Target, a DUF4265 domain-containing protein from Burkholderiaceae: MSYEYSIRLDSGKHSADNVMSELRRGPIIVYEKDNCIALKDPKSLNTWAYDLRVFKVGENELLLEITNATNDLYESIRSALPSGYSITEVEDEDELSLAQIFRLI

Starting antibody Fv, numbered sequentially along each chain: VH: QVQLQQSGAELARPGASVKLSCKASGYTFTDYIIQWLKQRPGQGLEWIGAIYPASGETKFTQKFKDKATLTADKSSTTAYMQLSSLASEDSAVYYCARTNPYIDDFDYWGQGTTLTVSS VL: QAVVTQESALTTSPGETVTLTCRSSTGAVKGYHLVNWVQEKPDHLFTGLIGGTTDRIPGVPARFSGSLIGDKAALIITGAQTEDEAIYFCALYTKGLWVFGGGTKLTVL

A model of the two together, with the target as the first chain:
């Protein structure tokens, strides 16, 4: 099982393409294509192919799937995101912070 | 040429077990997920579970977690599904398919294995 | 677990545009469902068409496209051909699991 989060960027300000471009400059990439970046922390004990994925699923929407959370993965995502976004868990209405979904708080 | 070659039709009695195979060729076996699906006559596809051959890690629906066991043999590039405690509702065509573990496209499929469970 | 619903059958003609839909019992289909569309031709010949909701799998003819229309995912065949007569399945990804629809039988006459 994995945890899935929808990240919605404020309309008219930032695009999912911009976030994907920032992620491509980051570390710890095990896969990249236009619509998908997969990350794996080399210190991870997770045995799946990736620790997390980011999908472009709309012009202002990303899917973040977390199989394993690490502080380095948190910083990679945090650095790629602009100000002005919201996060909800899939099938849940409650907004969450980035730190909450990486279990830092 | 990517190919998933599945084992031949199986006949089994209720309560028995069966082991179905999916032989992969034409690509690096450990780079892709093997997905398993069930299709009963006149019905759609039902996802059973998946295996990552590089590590042997598996995922299942709750319905199949106690019915199916997935394994992979890297040396023969073959994935296996064992079905236990067979019942009439297990009669179906079973498919393997592969997905790229990062984007999850079901691009290549096996030809299916027909399982018939009869008393 | 979600139930994914598709039209059971549709009929079209060569050259026409046909739209197949894919609905979820749990709510609107979104981009994060990473919708896949798969074609089954006679004798269990399965071929992937669309992944990631909108992305054509390499090698698939350009007449096939995936989109979201209202609350549903859609497979659009622009200029249907006789060889497109097949059964089409959609699949939705949620919480690390896949749910397939019942399939749409497309007849091209």
């Amino acid at each position: 099982m994995s945890y899935e989060y929808s990240i919605r960027l404020d309309s008219g300000k930032h695009s999912a393409d911009n976030v994907m471009s920032e992620l491509r400059r980051g570390p710890i990439i095990v896969y990249e294509k236009d619509n998908c970046i997969a990350l794996k922390d080399p210190k991870s004990l997770n045995t799946w192919a990736y620790d997390l994925r980011v999908f472009k699923v709309g012009e202002n929407e990303l899917l973040l799937e977390i199989t394993n959370a690490t502080n380095d993965l948190y910083e990679s995502i945090r650095s790629a995101l602009p100000s002005g976004y919201s996060i909800t868990e899939v099938e849940d209405e409650d907004e969450l912070s980035l730190a909450q979904i990486f279990r830092l708080i | 040429q990517v190919q998933l070659q599945q084992s031949g039709a199986e006949l089994a009695r209720p309560g028995a077990s069966v082991k179905l195979s999916c032989k992969a060729s034409g690509y690096t076996f450990t780079d892709y997920i093997i997905q398993w699906l069930k299709q009963r006559p006149g019905q759609g596809l039902e996802w059973i579970g998946a295996i990552y051959p590089a590590s042997g890690e598996t995922k299942f629906t709750q319905k199949f977690k106690d019915k199916a066991t997935l394994t992979a043999d890297k040396s023969s590039t073959t994935a296996y599904m064992q079905l236990s405690s067979l019942a009439s509702e297990d009669s179906a065509v079973y498919y393997c398919a592969r997905t790229n573990p990062y984007i999850d496209d079901f691009d290549y499929w096996g030809q299916g294995t027909t399982l018939t469970v009869s008393s | 677990q979600a139930v994914v619903t598709q039209e059971s059958a549709l009929t079209t003609s060569p050259g026409e545009t046909v739209t197949l839909t894919c609905r979820s019992s749990t709510g609107a289909v979104k981009g994060y469902h990473l919708v896949n569309w798969v074609q089954e031709k006679p004798d269990h010949l399965f071929t992937g068409l669309i992944g990631g909701t909108t992305d054509r799998i390499p090698g698939v003819p350009a007449r096939f496209s995936g989109s979201l229309i209202g609350d549903k995912a859609a497979l659009i065949i622009t200029g249907a051909q006789t060889e497109d007569e097949a059964i089409y399945f959609c699949a939705l990804y949620t919480k690390g699991l896949w749910v397939f629809g019942g399939g749409t039988k497309l007849t091209v006459l």

All structures and binding outcomes here were computed, not measured.

## Mutant 1

Heavy-chain Y102->F with light-chain L34->M was predicted to improve binding, and this mutant became the running best. In CDR-H3, F102 kept the tyrosine's packing against target V30, Y31, A38, A49 and Y50, suggesting that this largely nonpolar patch needed no hydroxyl. M34 retained target F55 but lost L63. Neither swap was tested alone.

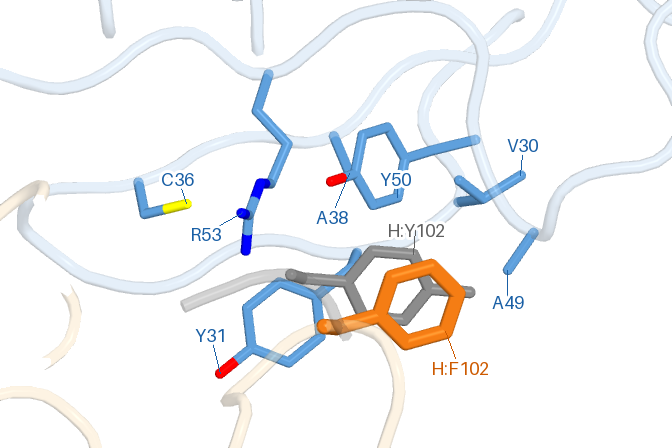
Heavy-chain Y102->F beside target V30, Y31, A49 and Y50, with the old side chain gray, the new one orange and target residues blue. Each close-up shows one of several predicted models, with close polar atoms joined by dashes; the discussion ignores those that don't recur across predictions.

## Mutant 2

Predicted binding was much weaker with heavy-chain D104->S and light-chain Y32->R and G96->I. No reliable complex emerged. Previously, D104 had formed a salt bridge with target R53, Y32 had covered F55, V57 and L63, and G96 had hydrogen-bonded to S2. Placing a charge on that hydrophobic patch was one plausible cost.

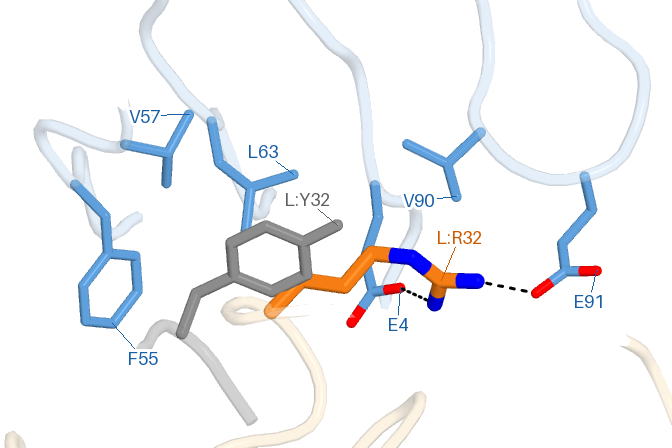
Light-chain Y32->R near target F55, V57 and L63.

## Mutant 3

Heavy-chain K59->I and light-chain Y32->W were predicted to weaken binding. W32 covered the same hydrophobic residues as tyrosine, but I59 lost the lysine's packing against target W48, perhaps because it was shorter.

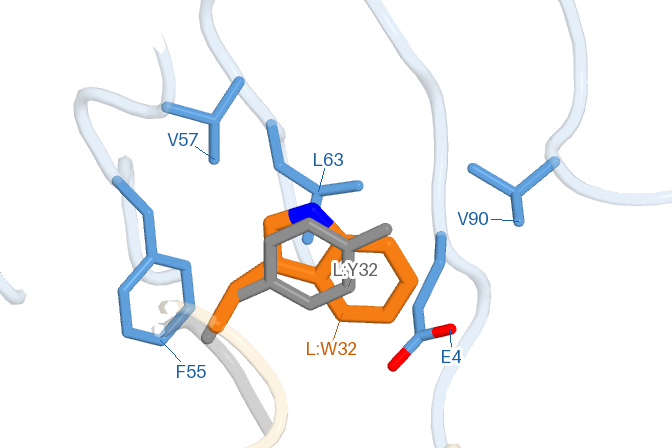
Light-chain Y32->W near target F55, V57 and L63.

## Mutant 4

Heavy-chain I33->L with light-chain W98->F left predicted binding essentially unchanged. Both aliphatic residues at CDR-H1 position 33 rested against target W48, and neither ring at position 98 made lasting target contact.

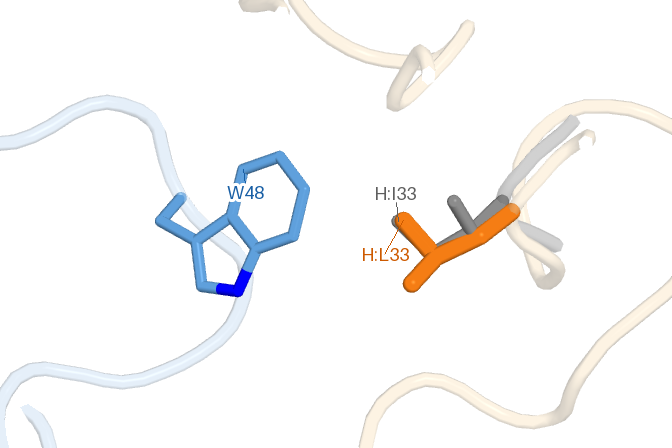
Heavy-chain I33->L beside target W48.

## Mutant 5

Three heavy-chain swaps, I33->S, Y52->N and N100->H, were predicted to impair binding severely. S33 only grazed target W48, while N52 gained a hydrogen bond to the T47 backbone but lost A49. Position 100 still lacked stable contact. Small polar groups probably replaced the hydrophobic cover around W48 poorly.

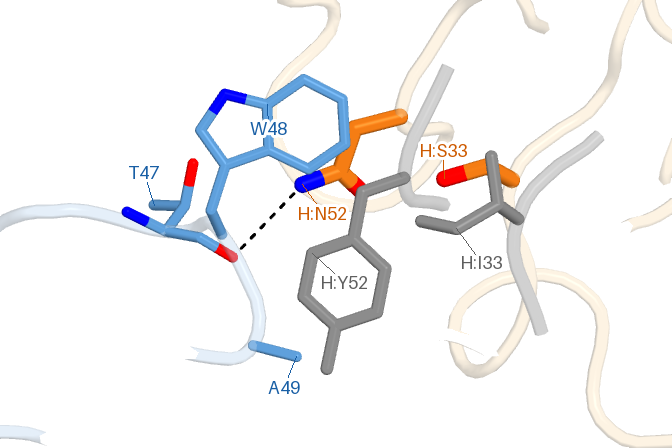
Heavy-chain Y52->N and I33->S near target T47, W48 and A49.

## Mutant 6

With heavy-chain E57->V and D104->Q and light-chain D55->S, predicted binding was stronger, and all three swaps were carried into the running best. V57 kept the packing against target T47 and W48 without a charge. Q104 and S55 gave up salt bridges to target R53 and K33, respectively. Meanwhile, light-chain Y32 and Y93 engaged R53, and T94 hydrogen-bonded to target E4. Those contacts may have compensated, although no swap could be credited individually.

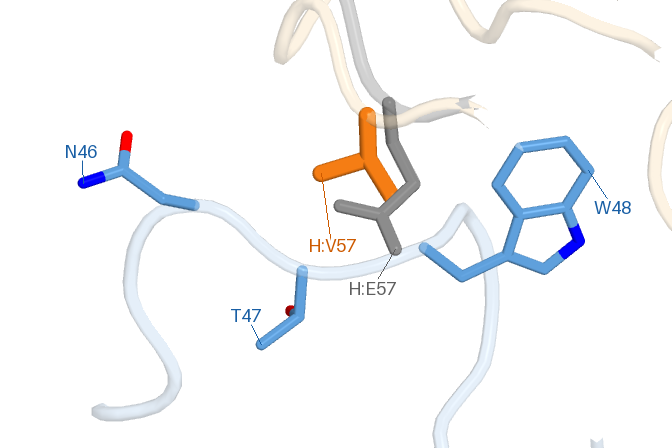
Heavy-chain E57->V beside target N46, T47 and W48.

## Mutant 7

Combining heavy-chain I33->L with light-chain M34->L and T94->S gave weaker predicted binding. L33 still met target W48, and S94 moved its hydrogen bond from E4 to E91. L34 packed against target F55 and L63, but nearby light-chain Y32 lost F55 and its backbone bond to R53, possibly offsetting that gain.

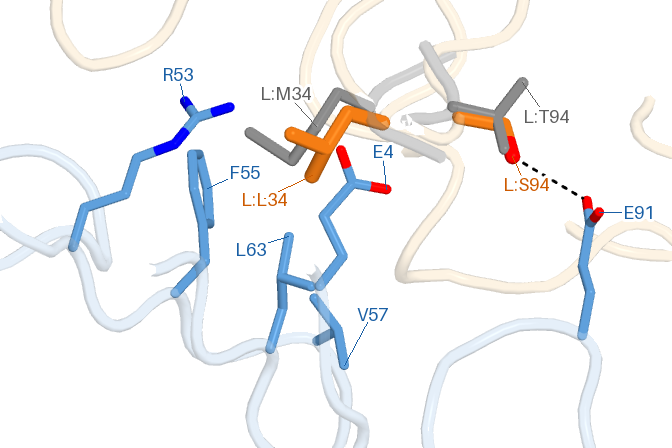
Light-chain M34->L and T94->S near target E4, F55, L63 and E91, with the old binder overlaid on the new pose.

## Mutant 8

Predicted binding stayed about level with heavy-chain Q104->D and D105->E and light-chain T94->S. D104 restored the salt bridge to target R53, while light-chain Y32 and Y93 lost their contacts with it, suggesting an even exchange. S94 lost the hydrogen bond to target E4, and position 105 remained without lasting contact.

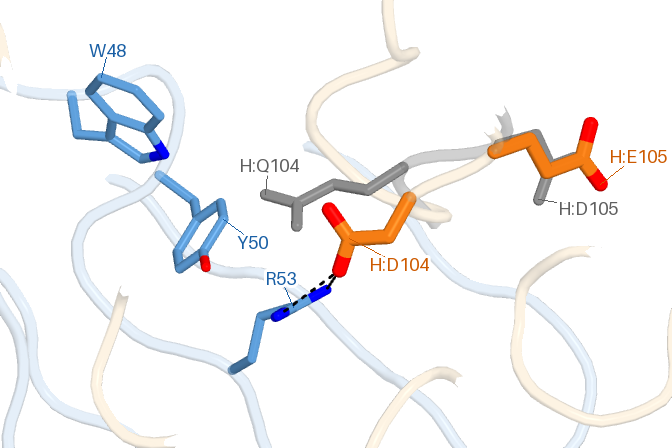
Heavy-chain Q104->D and D105->E near target Y50 and R53.

## Mutant 9

Heavy-chain F106->W with light-chain M34->L was predicted to weaken binding sharply. L34 packed against target F55, which methionine had only brushed, but light-chain Y32 and K95 lost backbone bonds to R53 and S2. Neither ring at position 106 held a target contact, so any effect of the larger tryptophan was probably indirect.

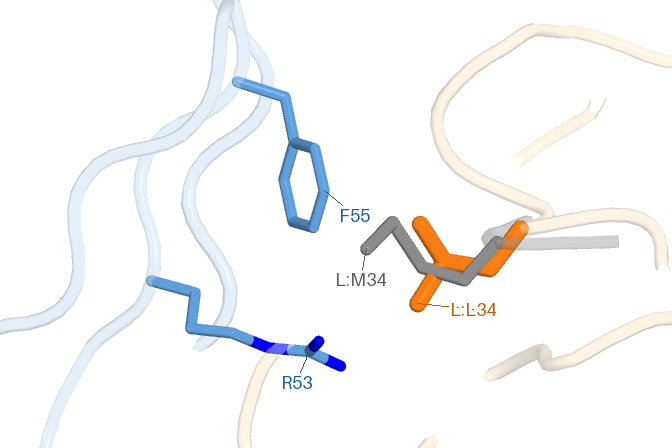
Light-chain M34->L beside target R53 and F55.

## Mutant 10

Predicted binding was weaker after heavy-chain V57->E and light-chain T94->S. E57 still lay against target T47 and W48, and S94 kept the bond to E4. Heavy-chain S55 lost its packing against target N46. Partly burying a carboxylate may have been costly.

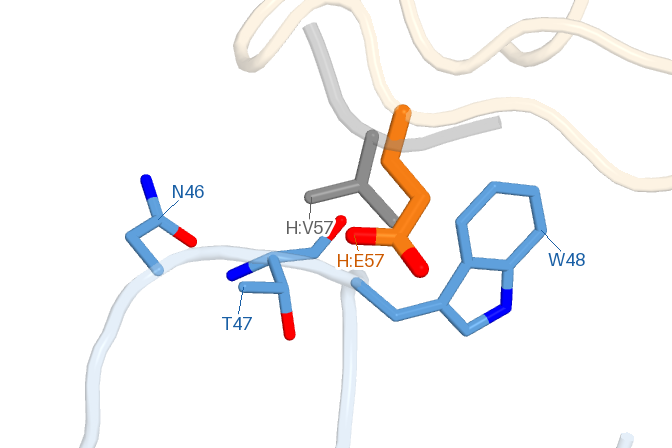
Heavy-chain V57->E beside target N46, T47 and W48.

## Mutant 11

Heavy-chain F102->L with light-chain Y93->R and T94->I made predicted binding far weaker. L102 no longer reached target V30, and I94 could not keep the side-chain hydrogen bond to E4. In CDR-L3, R93 formed a salt bridge with target E65 but put a positive charge beside R53, where tyrosine had packed. Any of these changes could have contributed.

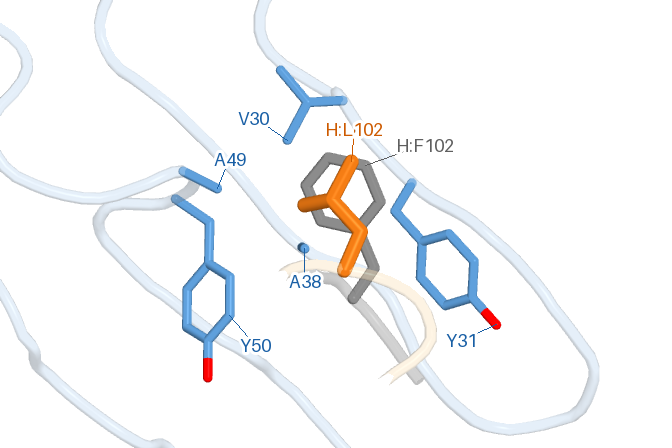
Heavy-chain F102->L near target V30, Y31, A49 and Y50.

## Mutant 12

Heavy-chain V57->E and D105->E were predicted to impair binding. E57 added hydrogen bonds to target T47 and W48, while heavy-chain S55 again lost N46 and E105 made no stable contact. Mutant 8 had tolerated the partner swaps used here and in mutant 10, which pointed to glutamate at 57 as the likely liability.

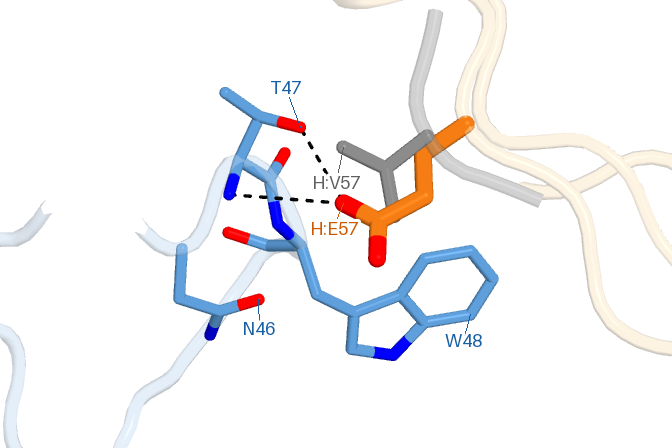
Heavy-chain V57->E near target N46, T47 and W48.

## Mutant 13

With heavy-chain Y52->W and V57->K and light-chain K95->R, predicted binding was much weaker. W52 and K57 kept their predecessors' contacts around target W48, and R95 added a salt bridge to E91. However, light-chain Y93 lost target E65. That loss, or a charge beside W48, may have outweighed the new bridge.

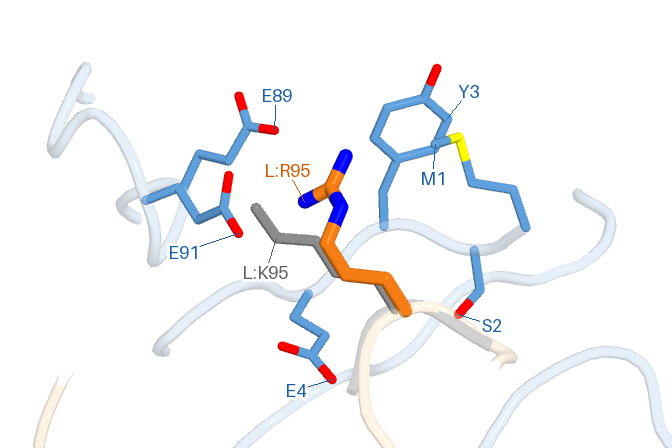
Light-chain K95->R near target S2, E4 and E91.

## Mutant 14

Heavy-chain V57->T and K59->N with light-chain G96->N were predicted to impair binding greatly. T57 exchanged packing against target T47 for hydrogen bonds, N59 lost W48, and N96 lost glycine's bond to S2. Both the W48 site and the contact with the target's N-terminus appeared to suffer.

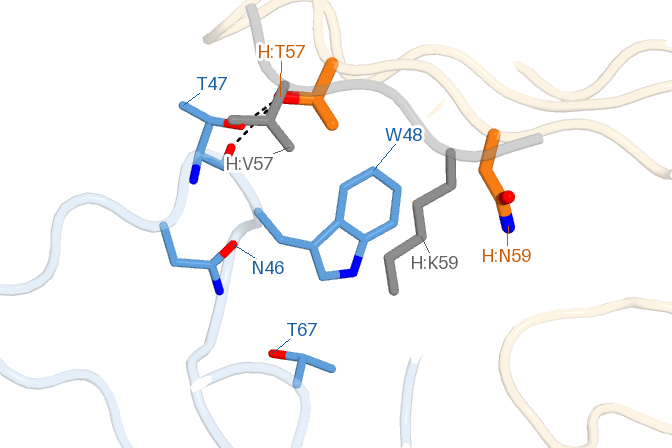
Heavy-chain V57->T and K59->N near target T47 and W48.

## Mutant 15

Predicted binding was far weaker with heavy-chain I33->L and Q104->D. L33 kept target W48 and D104 regained the R53 salt bridge, while heavy-chain V57 lost T47 and light-chain Y32 lost R53. Each swap had been tolerated in another combination, and the contacts did not explain so large a drop.

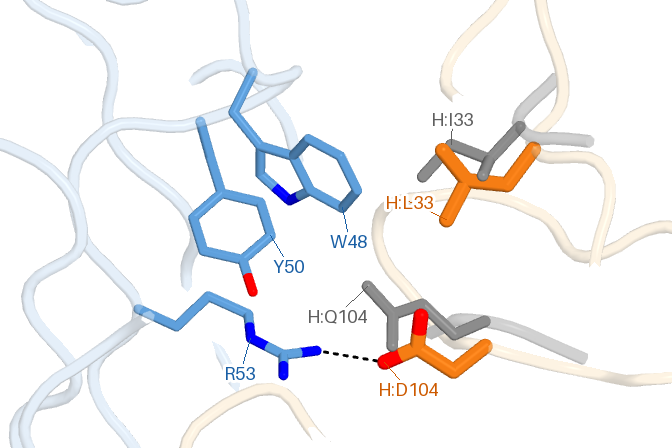
Heavy-chain I33->L and Q104->D near target W48, Y50 and R53.

## Mutant 16

Pairing heavy-chain I33->L with A50->M was predicted to weaken binding. L33 stayed against target W48, and M50 added packing that alanine had scarcely provided. Light-chain Y32 and Y93 lost hydrogen bonds to target R53 and Y50, suggesting that the added bulk shifted the fit.

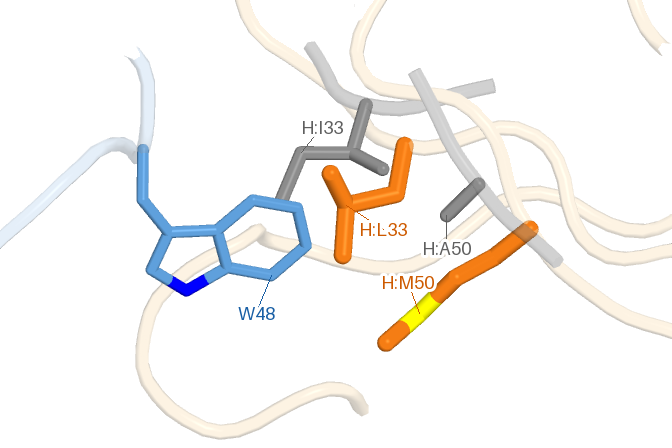
Heavy-chain I33->L and A50->M beside target W48.

## Mutant 17

Heavy-chain Y52->F with light-chain Y93->R gave much weaker predicted binding, and the complex could not be modelled reliably. Y52 had lain against target W48 and A49, while Y93 had hydrogen-bonded to Y50 and E65. As in mutant 11, repulsion from target R53 was a possible cause, although the arginine was never tested alone.

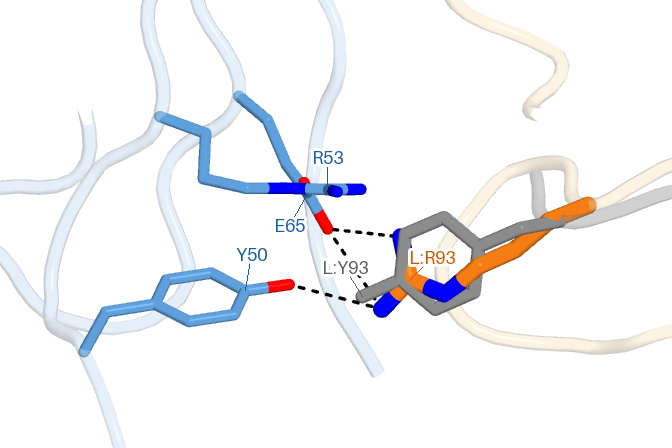
Light-chain Y93->R near target Y50, R53 and E65.

## Mutant 18

Heavy-chain S55->N and light-chain S55->T made little difference to predicted binding. N55 kept the hydrogen bond to the target T47 backbone but lost N46, and T55 lost only a marginal contact with D34. Both positions seemed to tolerate a similar polar residue.

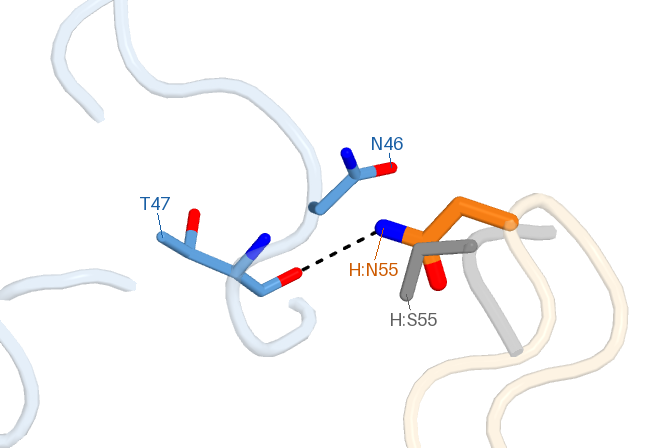
Heavy-chain S55->N beside target N46 and T47.

## Final design and target preferences

Mutant 6 was the best design overall, with stronger predicted binding than the start and a confidently modelled interface. It carried heavy-chain E57->V, Y102->F and D104->Q and light-chain L34->M and D55->S.

Final sequence: VH: QVQLQQSGAELARPGASVKLSCKASGYTFTDYIIQWLKQRPGQGLEWIGAIYPASGVTKFTQKFKDKATLTADKSSTTAYMQLSSLASEDSAVYYCARTNPFIQDFDYWGQGTTLTVSS VL: QAVVTQESALTTSPGETVTLTCRSSTGAVKGYHMVNWVQEKPDHLFTGLIGGTTSRIPGVPARFSGSLIGDKAALIITGAQTEDEAIYFCALYTKGLWVFGGGTKLTVL

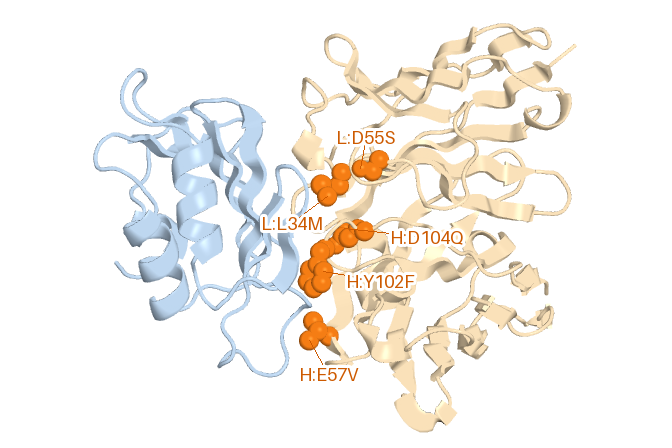
The final complex, with the target pale blue, the binder pale orange and side chains differing from the start shown as orange spheres.

Because swaps were always combined, the preferences at individual positions remained inferences. The predictions favored surrounding target W48 with heavy-chain I33, Y52, a small nonpolar V57 and the long side chain of K59. They also favored aromatic rings at heavy-chain 102, against target V30, Y31, A49 and Y50, and at light-chain 32, against F55, V57 and L63. In light-chain CDR-L3, the preferred pattern was Y93 hydrogen-bonding to target Y50 and E65, with T94, K95 and G96 holding S2 and E4.

The predictions argued against charge at heavy-chain 57, small polar replacements around target W48, arginine at light-chain 32 or 93, and replacing light-chain G96. Added salt bridges did not bring stronger predicted binding, and keeping the hydrophobic packing and light-chain hydrogen bonds intact appeared to matter more.